Side-chain edits in a minibinder against a Streptomyces response regulatory domain

The starting design is a helical minibinder of 93 residues that rests its second and third helices against a response regulatory domain-containing protein from Streptomyces. All structures and outcomes described here are predictions, and none has been checked by experiment.

Target sequence: MPVDHRAARALRVLLEPPNPALALQLGLQPDIEVVRDPMARPAVALVEELAAVTALLADDPECRVLVLTGSAHPGLAEAALAAGAAGLVLRDGPVEELADSIRRASMGETVVDPALG

Starting design: SSKELEAGMTKEDIYEKVLQNSKLANEILAETKDKKERLEIVAEAGKVFLKFLRSFDLDKEGVDDLEKLIEENFEKPNVIDLFVAQVKKILLN

Predicted structure:
């Protein structure tokens, strides 16, 4: 069977919990595909709670998990990284910056928004 | 246009991205039973798609007609499909 090389460029991203507005915004990024099935083995997952980091990594240790937060909290970045997250990013920032964080996380970088660190 | 060239997206690329994301929107709608929530998703999809299309140097009248299409068909179950069909006409006719 021939391999579909077009799929090799799309970053598969999961949102947990579902967030339709953000999903549609991210899905228009040229290199991002939002997946809805957690069993689809996303490259990157965006979560809003630290407990979700632990739960996702228990099921898929290869997944890069970014924690979304609305504001800076002392110690949150350290707690997220200690839980195994790939980083901590602003929930309400420009979608282009979030997409950039997703790309960097997928390449193995630890991503902590400077406003949050 | 020069904006389309700088982004590296042809009109065909723009259409295909809208089509792909419309399938995501329709999947979300198919799993959403509450009528109010479905209408909110349609409104958000419309806003997101129009913002995306307006970022390119496209025919303004055609894009404005797309906004009217959503407003006039807001409660129809096939509104996103109607939108995508019209986007195809604007970009690829």
């Amino acid at each position: 069977m021939p391999v579909d090389h077009r799929a090799a460029r799309a970053l598969r991203v999961l949102l947990e919990p579902p967030n339709p507005a953000l999903a549609l915004q991210l899905g228009l990024q040229p290199d991002i595909e939002v997946v809805r099935d957690p069993m689809a083995r996303p490259a990157v997952a965006l979560v809003e709670e630290l407990a979700a980091v632990t739960a996702l990594l228990a099921d898929d240790p290869e997944c890069r998990v970014l924690v979304l937060t609305g504001s800076a909290h002392p110690g949150l970045a350290e707690a997220a990284l200690a839980a195994g997250a790939a980083g901590l990013v602003l929930r309400d920032g420009p979608v282009e910056e979030l997409a950039d964080s997703i790309r960097r996380a997928s390449m193995g970088e630890t991503v902590v928004d400077p406003a949050l660190g | 246009s020069s904006k389309e060239l700088e982004a590296g997206m042809t009109k065909e690329d723009i259409y295909e991205k809208v089509l792909q994301n419309s399938k995501l929107a329709n999947e979300i709608l198919a799993e959403t039973k509450d009528k109010k929530e479905r209408l909110e998703i349609v409104a958000e999809a419309g806003k997101v798609f129009l913002k995306f299309l307006r970022s390119f140097d496209l025919d303004k009248e055609g894009v404005d007609d797309l906004e009217k299409l959503i407003e006039e068909n807001f409660e129809k179950p096939n509104v996103i499909d109607l939108f995508v069909a019209q986007v195809k006409k604007i970009l690829l006719n």

The binder covers a largely nonpolar target helix bearing Pro20, Ala21, Leu24 and Leu28. At one edge, binder Lys17 hydrogen bonds to the target backbone, and at another, binder Glu31 forms a salt bridge with target Arg36. Both chains have a Leu24, so the two need keeping apart. Each round makes an edit to the current lead, the best design so far.

The first round, V48I in the third helix, ranks higher than the start and becomes the current lead. Valine touches target Leu24, Gln25 and Leu28, while isoleucine keeps the first two and trades Leu28 for Ala21. Its extra carbon probably fills the space against the target helix more snugly.

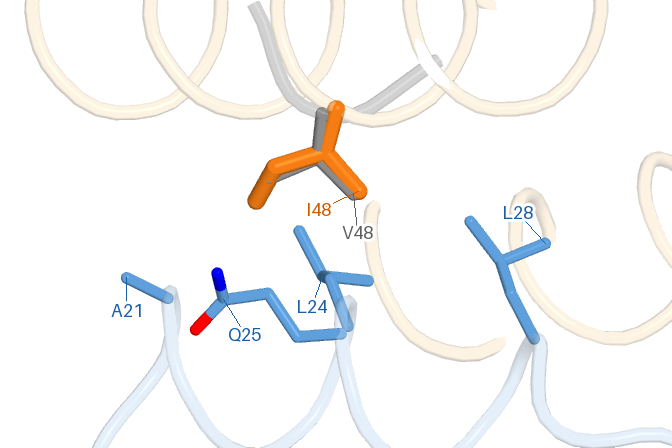
V48I beside target Ala21, Leu24, Gln25 and Leu28, with the old side chain in gray, the new one in orange and target residues in blue. Only one of the repeated predictions is pictured each time, with dashes for its possible hydrogen bonds; some don't hold up in repeat predictions, and the text doesn't count them.

K17Q, in the second helix, ranks about level and is not kept. Lysine hydrogen bonds to the backbone of target Gly27, Gln29 and Ile32, whereas glutamine bonds only to Gln29 and still lies against Pro30. The full set of bonds seems to add little.

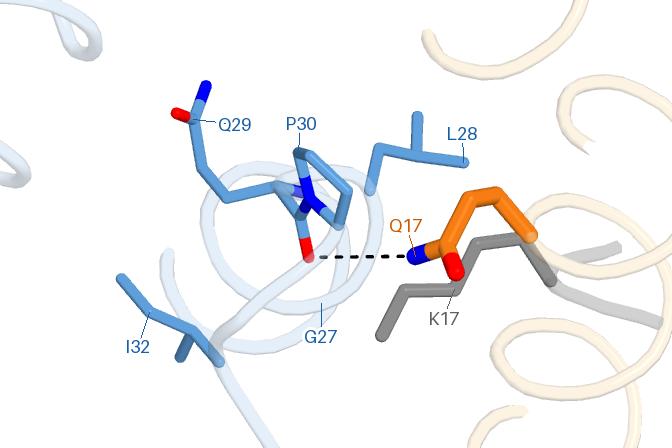
K17Q with target Gly27, Gln29, Pro30 and Ile32.

With E44L in the third helix, the modelled interaction is essentially unchanged, so glutamate stays. Leucine retains the contact with target Ala21 and adds Pro20, but binder Leu5 and Ala25 lose their contacts with the target. Gains and losses may cancel.

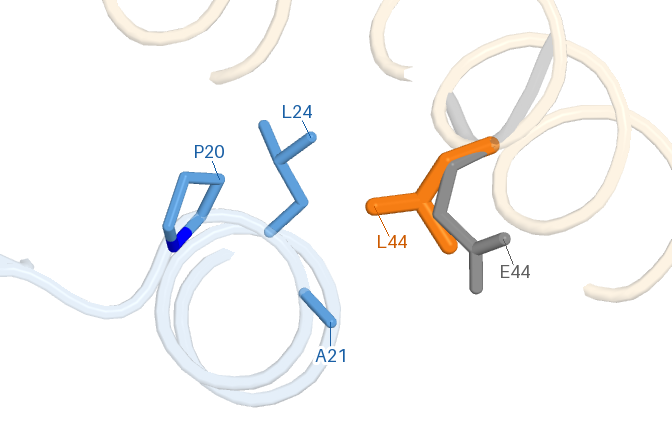
E44L near target Pro20, Ala21 and Leu24.

Next comes I48K, which ranks far lower. Of the three target residues that isoleucine touches, lysine keeps only Gln25, giving up Ala21 and Leu24. A charged group is probably a poor substitute for a compact hydrocarbon on this nonpolar patch.

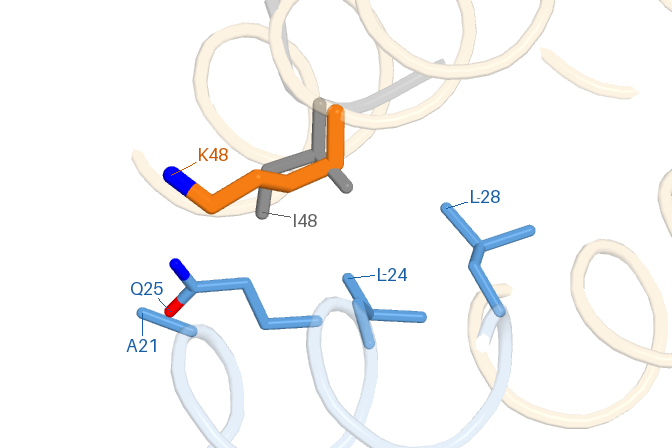
I48K facing target Ala21, Leu24, Gln25 and Leu28.

L24P, in the binder's second helix, underperforms in silico. Leucine nestles among target Ala23, Leu24, Val34 and Arg36, but proline makes no lasting contact. The binder shifts, and its Glu31 loses the salt bridge. Proline also lacks the backbone hydrogen a helix needs, which may add to the cost.

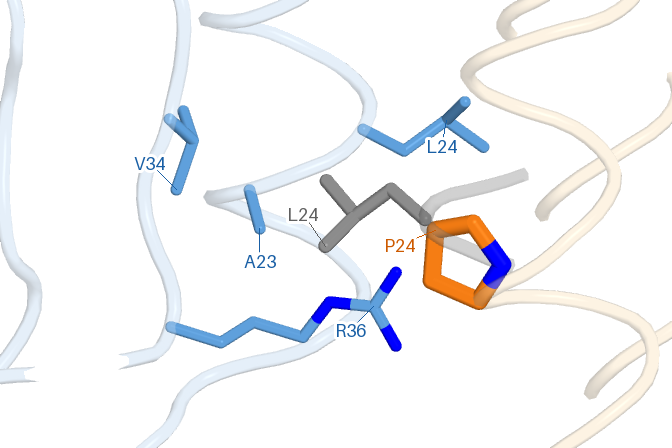
Binder L24P with target Ala23, Leu24, Val34 and Arg36.

At the same position, L24F makes the modelled interaction much weaker. Phenylalanine touches the same target residues as leucine, yet the binder moves and its Asn21 loses a hydrogen bond to the backbone of target Leu24. The ring appears too bulky to fit without disturbing its neighbours.

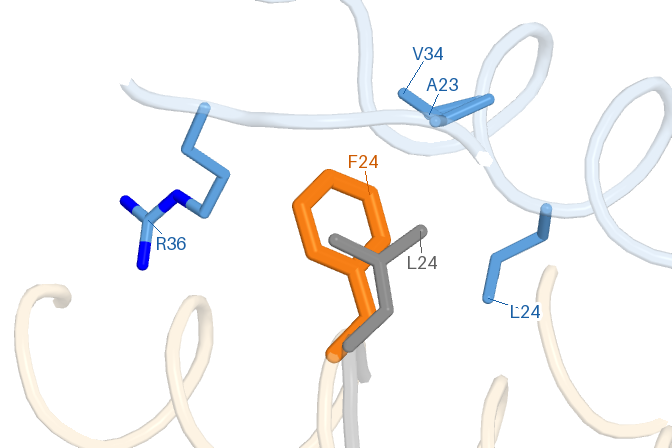
Binder L24F among target Ala23, Leu24, Val34 and Arg36.

F52M, in the third helix, ranks far below the current lead. Both side chains touch target Leu28, and binder Glu16 even gains a salt bridge with target Arg6, so the contacts alone do not explain the drop. A broad, rigid ring may cover Leu28 better than a flexible chain.

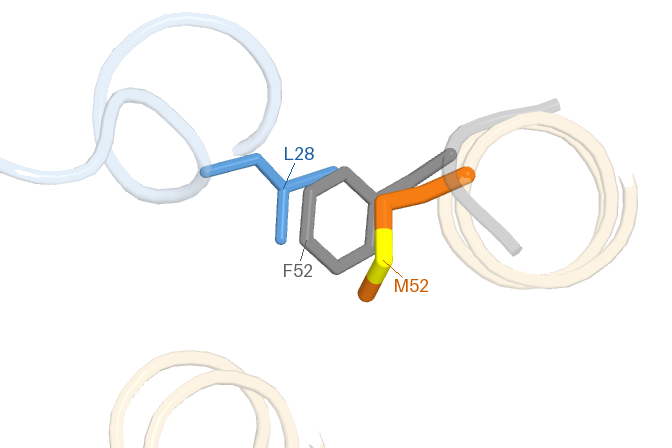
F52M against target Leu28.

E31D, in the second helix, outperforms the current lead in silico and is carried forward with V48I. Aspartate keeps the salt bridge to target Arg36, while binder Lys17 gains contact with target Leu28 and binder Ile41 with target Pro20. The shorter acid may hold the same charge pair with less freedom of movement, letting the binder settle closer.

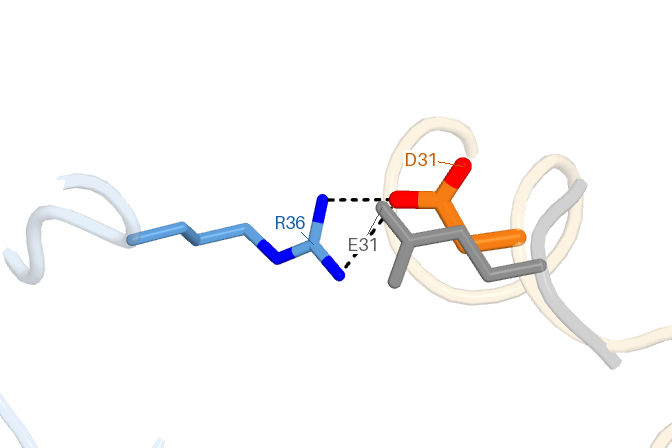
E31D beside target Arg36.

K17T leaves the ranking about where it is, and lysine remains. Threonine gives up the backbone hydrogen bonds and touches only target Leu28, while the binder shifts and its Ile48 also reaches that leucine. As with glutamine, the bonds made by lysine look dispensable.

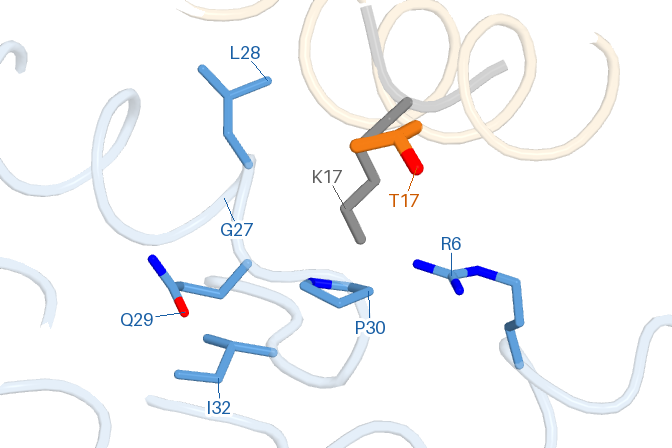
K17T with target Arg6, Gly27, Leu28, Gln29, Pro30 and Ile32.

The binder edit L24V ranks much lower. Valine reaches target Leu24 but loses Ala23, Val34 and Arg36, and binder Ile41 comes away from target Pro20. Being nonpolar is apparently insufficient here, since valine is shorter than leucine and less suited to a helix.

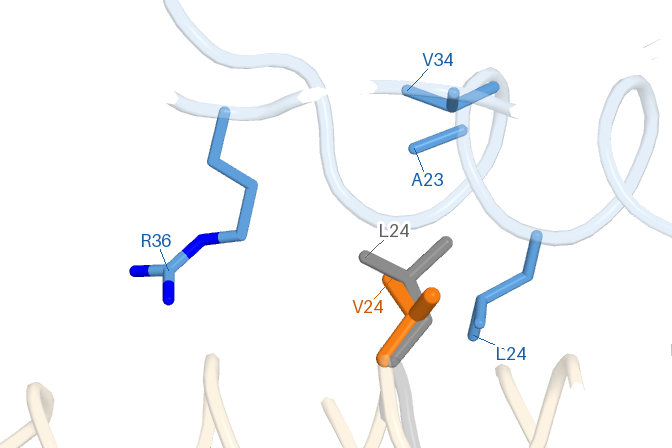
Binder L24V near target Ala23, Leu24, Val34 and Arg36.

With A25M in the second helix, the modelled interaction gets stronger, and the edit joins the current lead. Methionine touches target Leu24, as alanine does, and binder Phe49 now meets that residue too, although binder Leu24 lets go of target Ala23 and Leu24. The longer, flexible chain plausibly fills spare room around the target leucine.

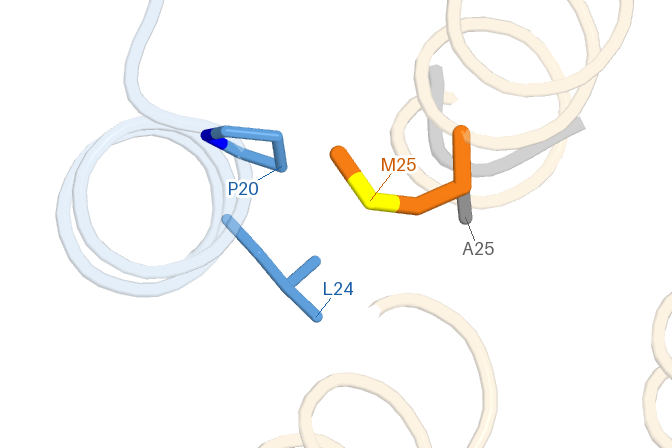
A25M beside target Pro20 and Leu24.

M25Y then underperforms in silico by a wide margin. Tyrosine keeps target Leu24 and adds Pro20, but binder Ile41 loses Pro20 and binder Ile28 loses target Arg36. The stiff ring probably makes its new contact by crowding out existing packing.

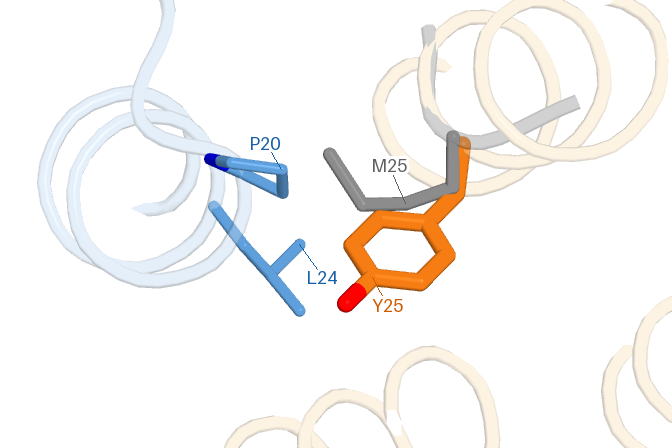
M25Y with target Pro20 and Leu24.

L24P, now tried on a lead carrying Asp31 and Met25, again ranks lower. Leucine here rests on target Val34 and Arg36, whereas proline only grazes Arg36. Binder Asp31 loses its salt bridge, and binder Ile28 and Ile41 each lose a contact, suggesting that the leucine still supports this side of the interface.

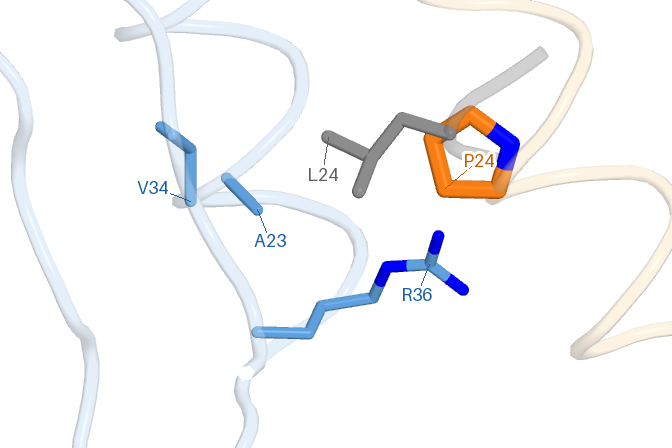
Binder L24P near target Ala23, Val34 and Arg36.

F52V makes the modelled interaction far weaker. Valine still touches target Leu28 and no other contact changes, so the cause is not evident from contacts. Together with the methionine result, this suggests that the size and shape of the ring matter.

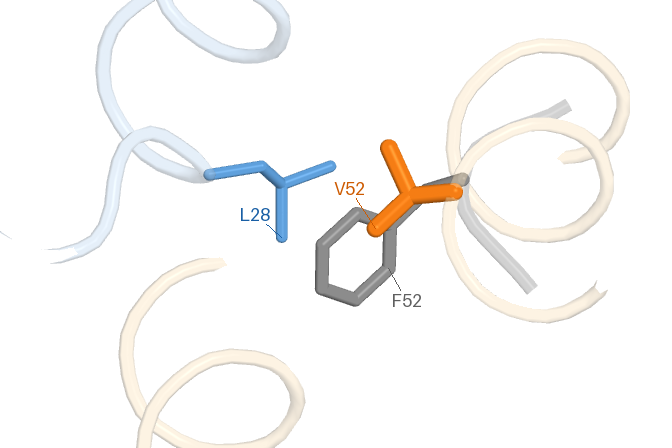
F52V against target Leu28.

E44W ranks below the current lead. Glutamate only brushes target Ala21 in this design, and tryptophan packs against it, but binder Ile41 loses target Pro20. Since leucine was tolerated here earlier, the trouble may be the bulk of tryptophan more than the loss of charge.

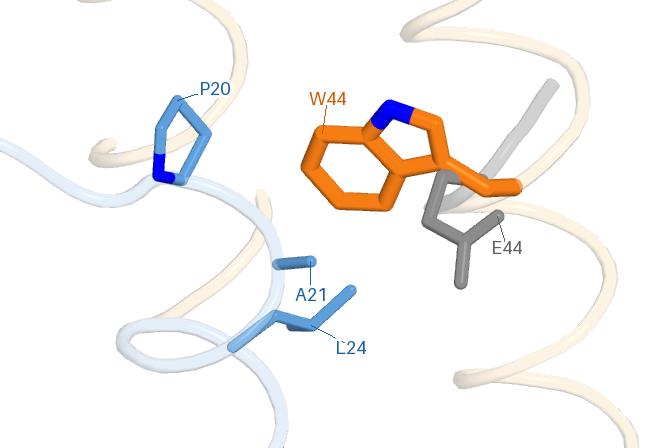
E44W near target Pro20, Ala21 and Leu24.

N21L, in the second helix, underperforms heavily in silico. Leucine touches target Leu24, Gly27 and Leu28 just as asparagine does, but cannot hydrogen bond to the Gly27 backbone, and binder Phe49 loses target Leu28. Covering a backbone polar group without giving it a partner is the likely penalty.

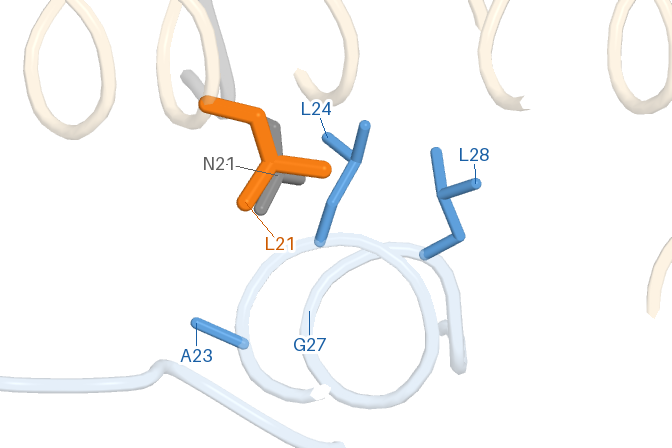
N21L with target Ala23, Leu24, Gly27 and Leu28.

The best design overall combines V48I, E31D and A25M. It ranks far higher than the start, and its interface is predicted with confidence.

Final design: SSKELEAGMTKEDIYEKVLQNSKLMNEILADTKDKKERLEIVAEAGKIFLKFLRSFDLDKEGVDDLEKLIEENFEKPNVIDLFVAQVKKILLN

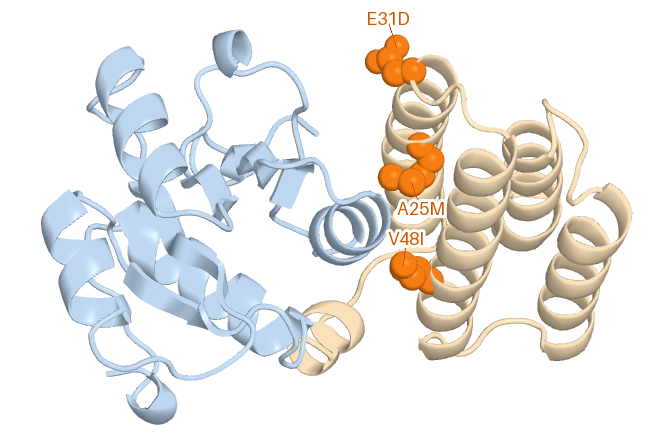
The final complex, with the target in pale blue, the binder in pale orange and the side chains changed by A25M, E31D and V48I as orange spheres.

Against this target, the predictions favor closely fitted nonpolar side chains around target Leu24 and Leu28: isoleucine at binder position 48, methionine at 25 and phenylalanine at 52, with Phe49 alongside. They also favor leucine at binder position 24, reaching target Val34 and Arg36, while binder Ile28 and Ile41 cover target Pro20. The preferred polar residues are asparagine at binder position 21, bonding to the target backbone, and aspartate at 31, pairing with target Arg36. Binder position 17 accepts glutamine or threonine, and 44 accepts leucine, without predicted gain.

On the binder, the predictions argue against lysine at 48, proline or valine at 24, smaller replacements for the ring at 52, and a nonpolar substitute for Asn21. They also disfavor large rings at 24, 25 and 44, where keeping or adding a local contact comes with the loss of others nearby.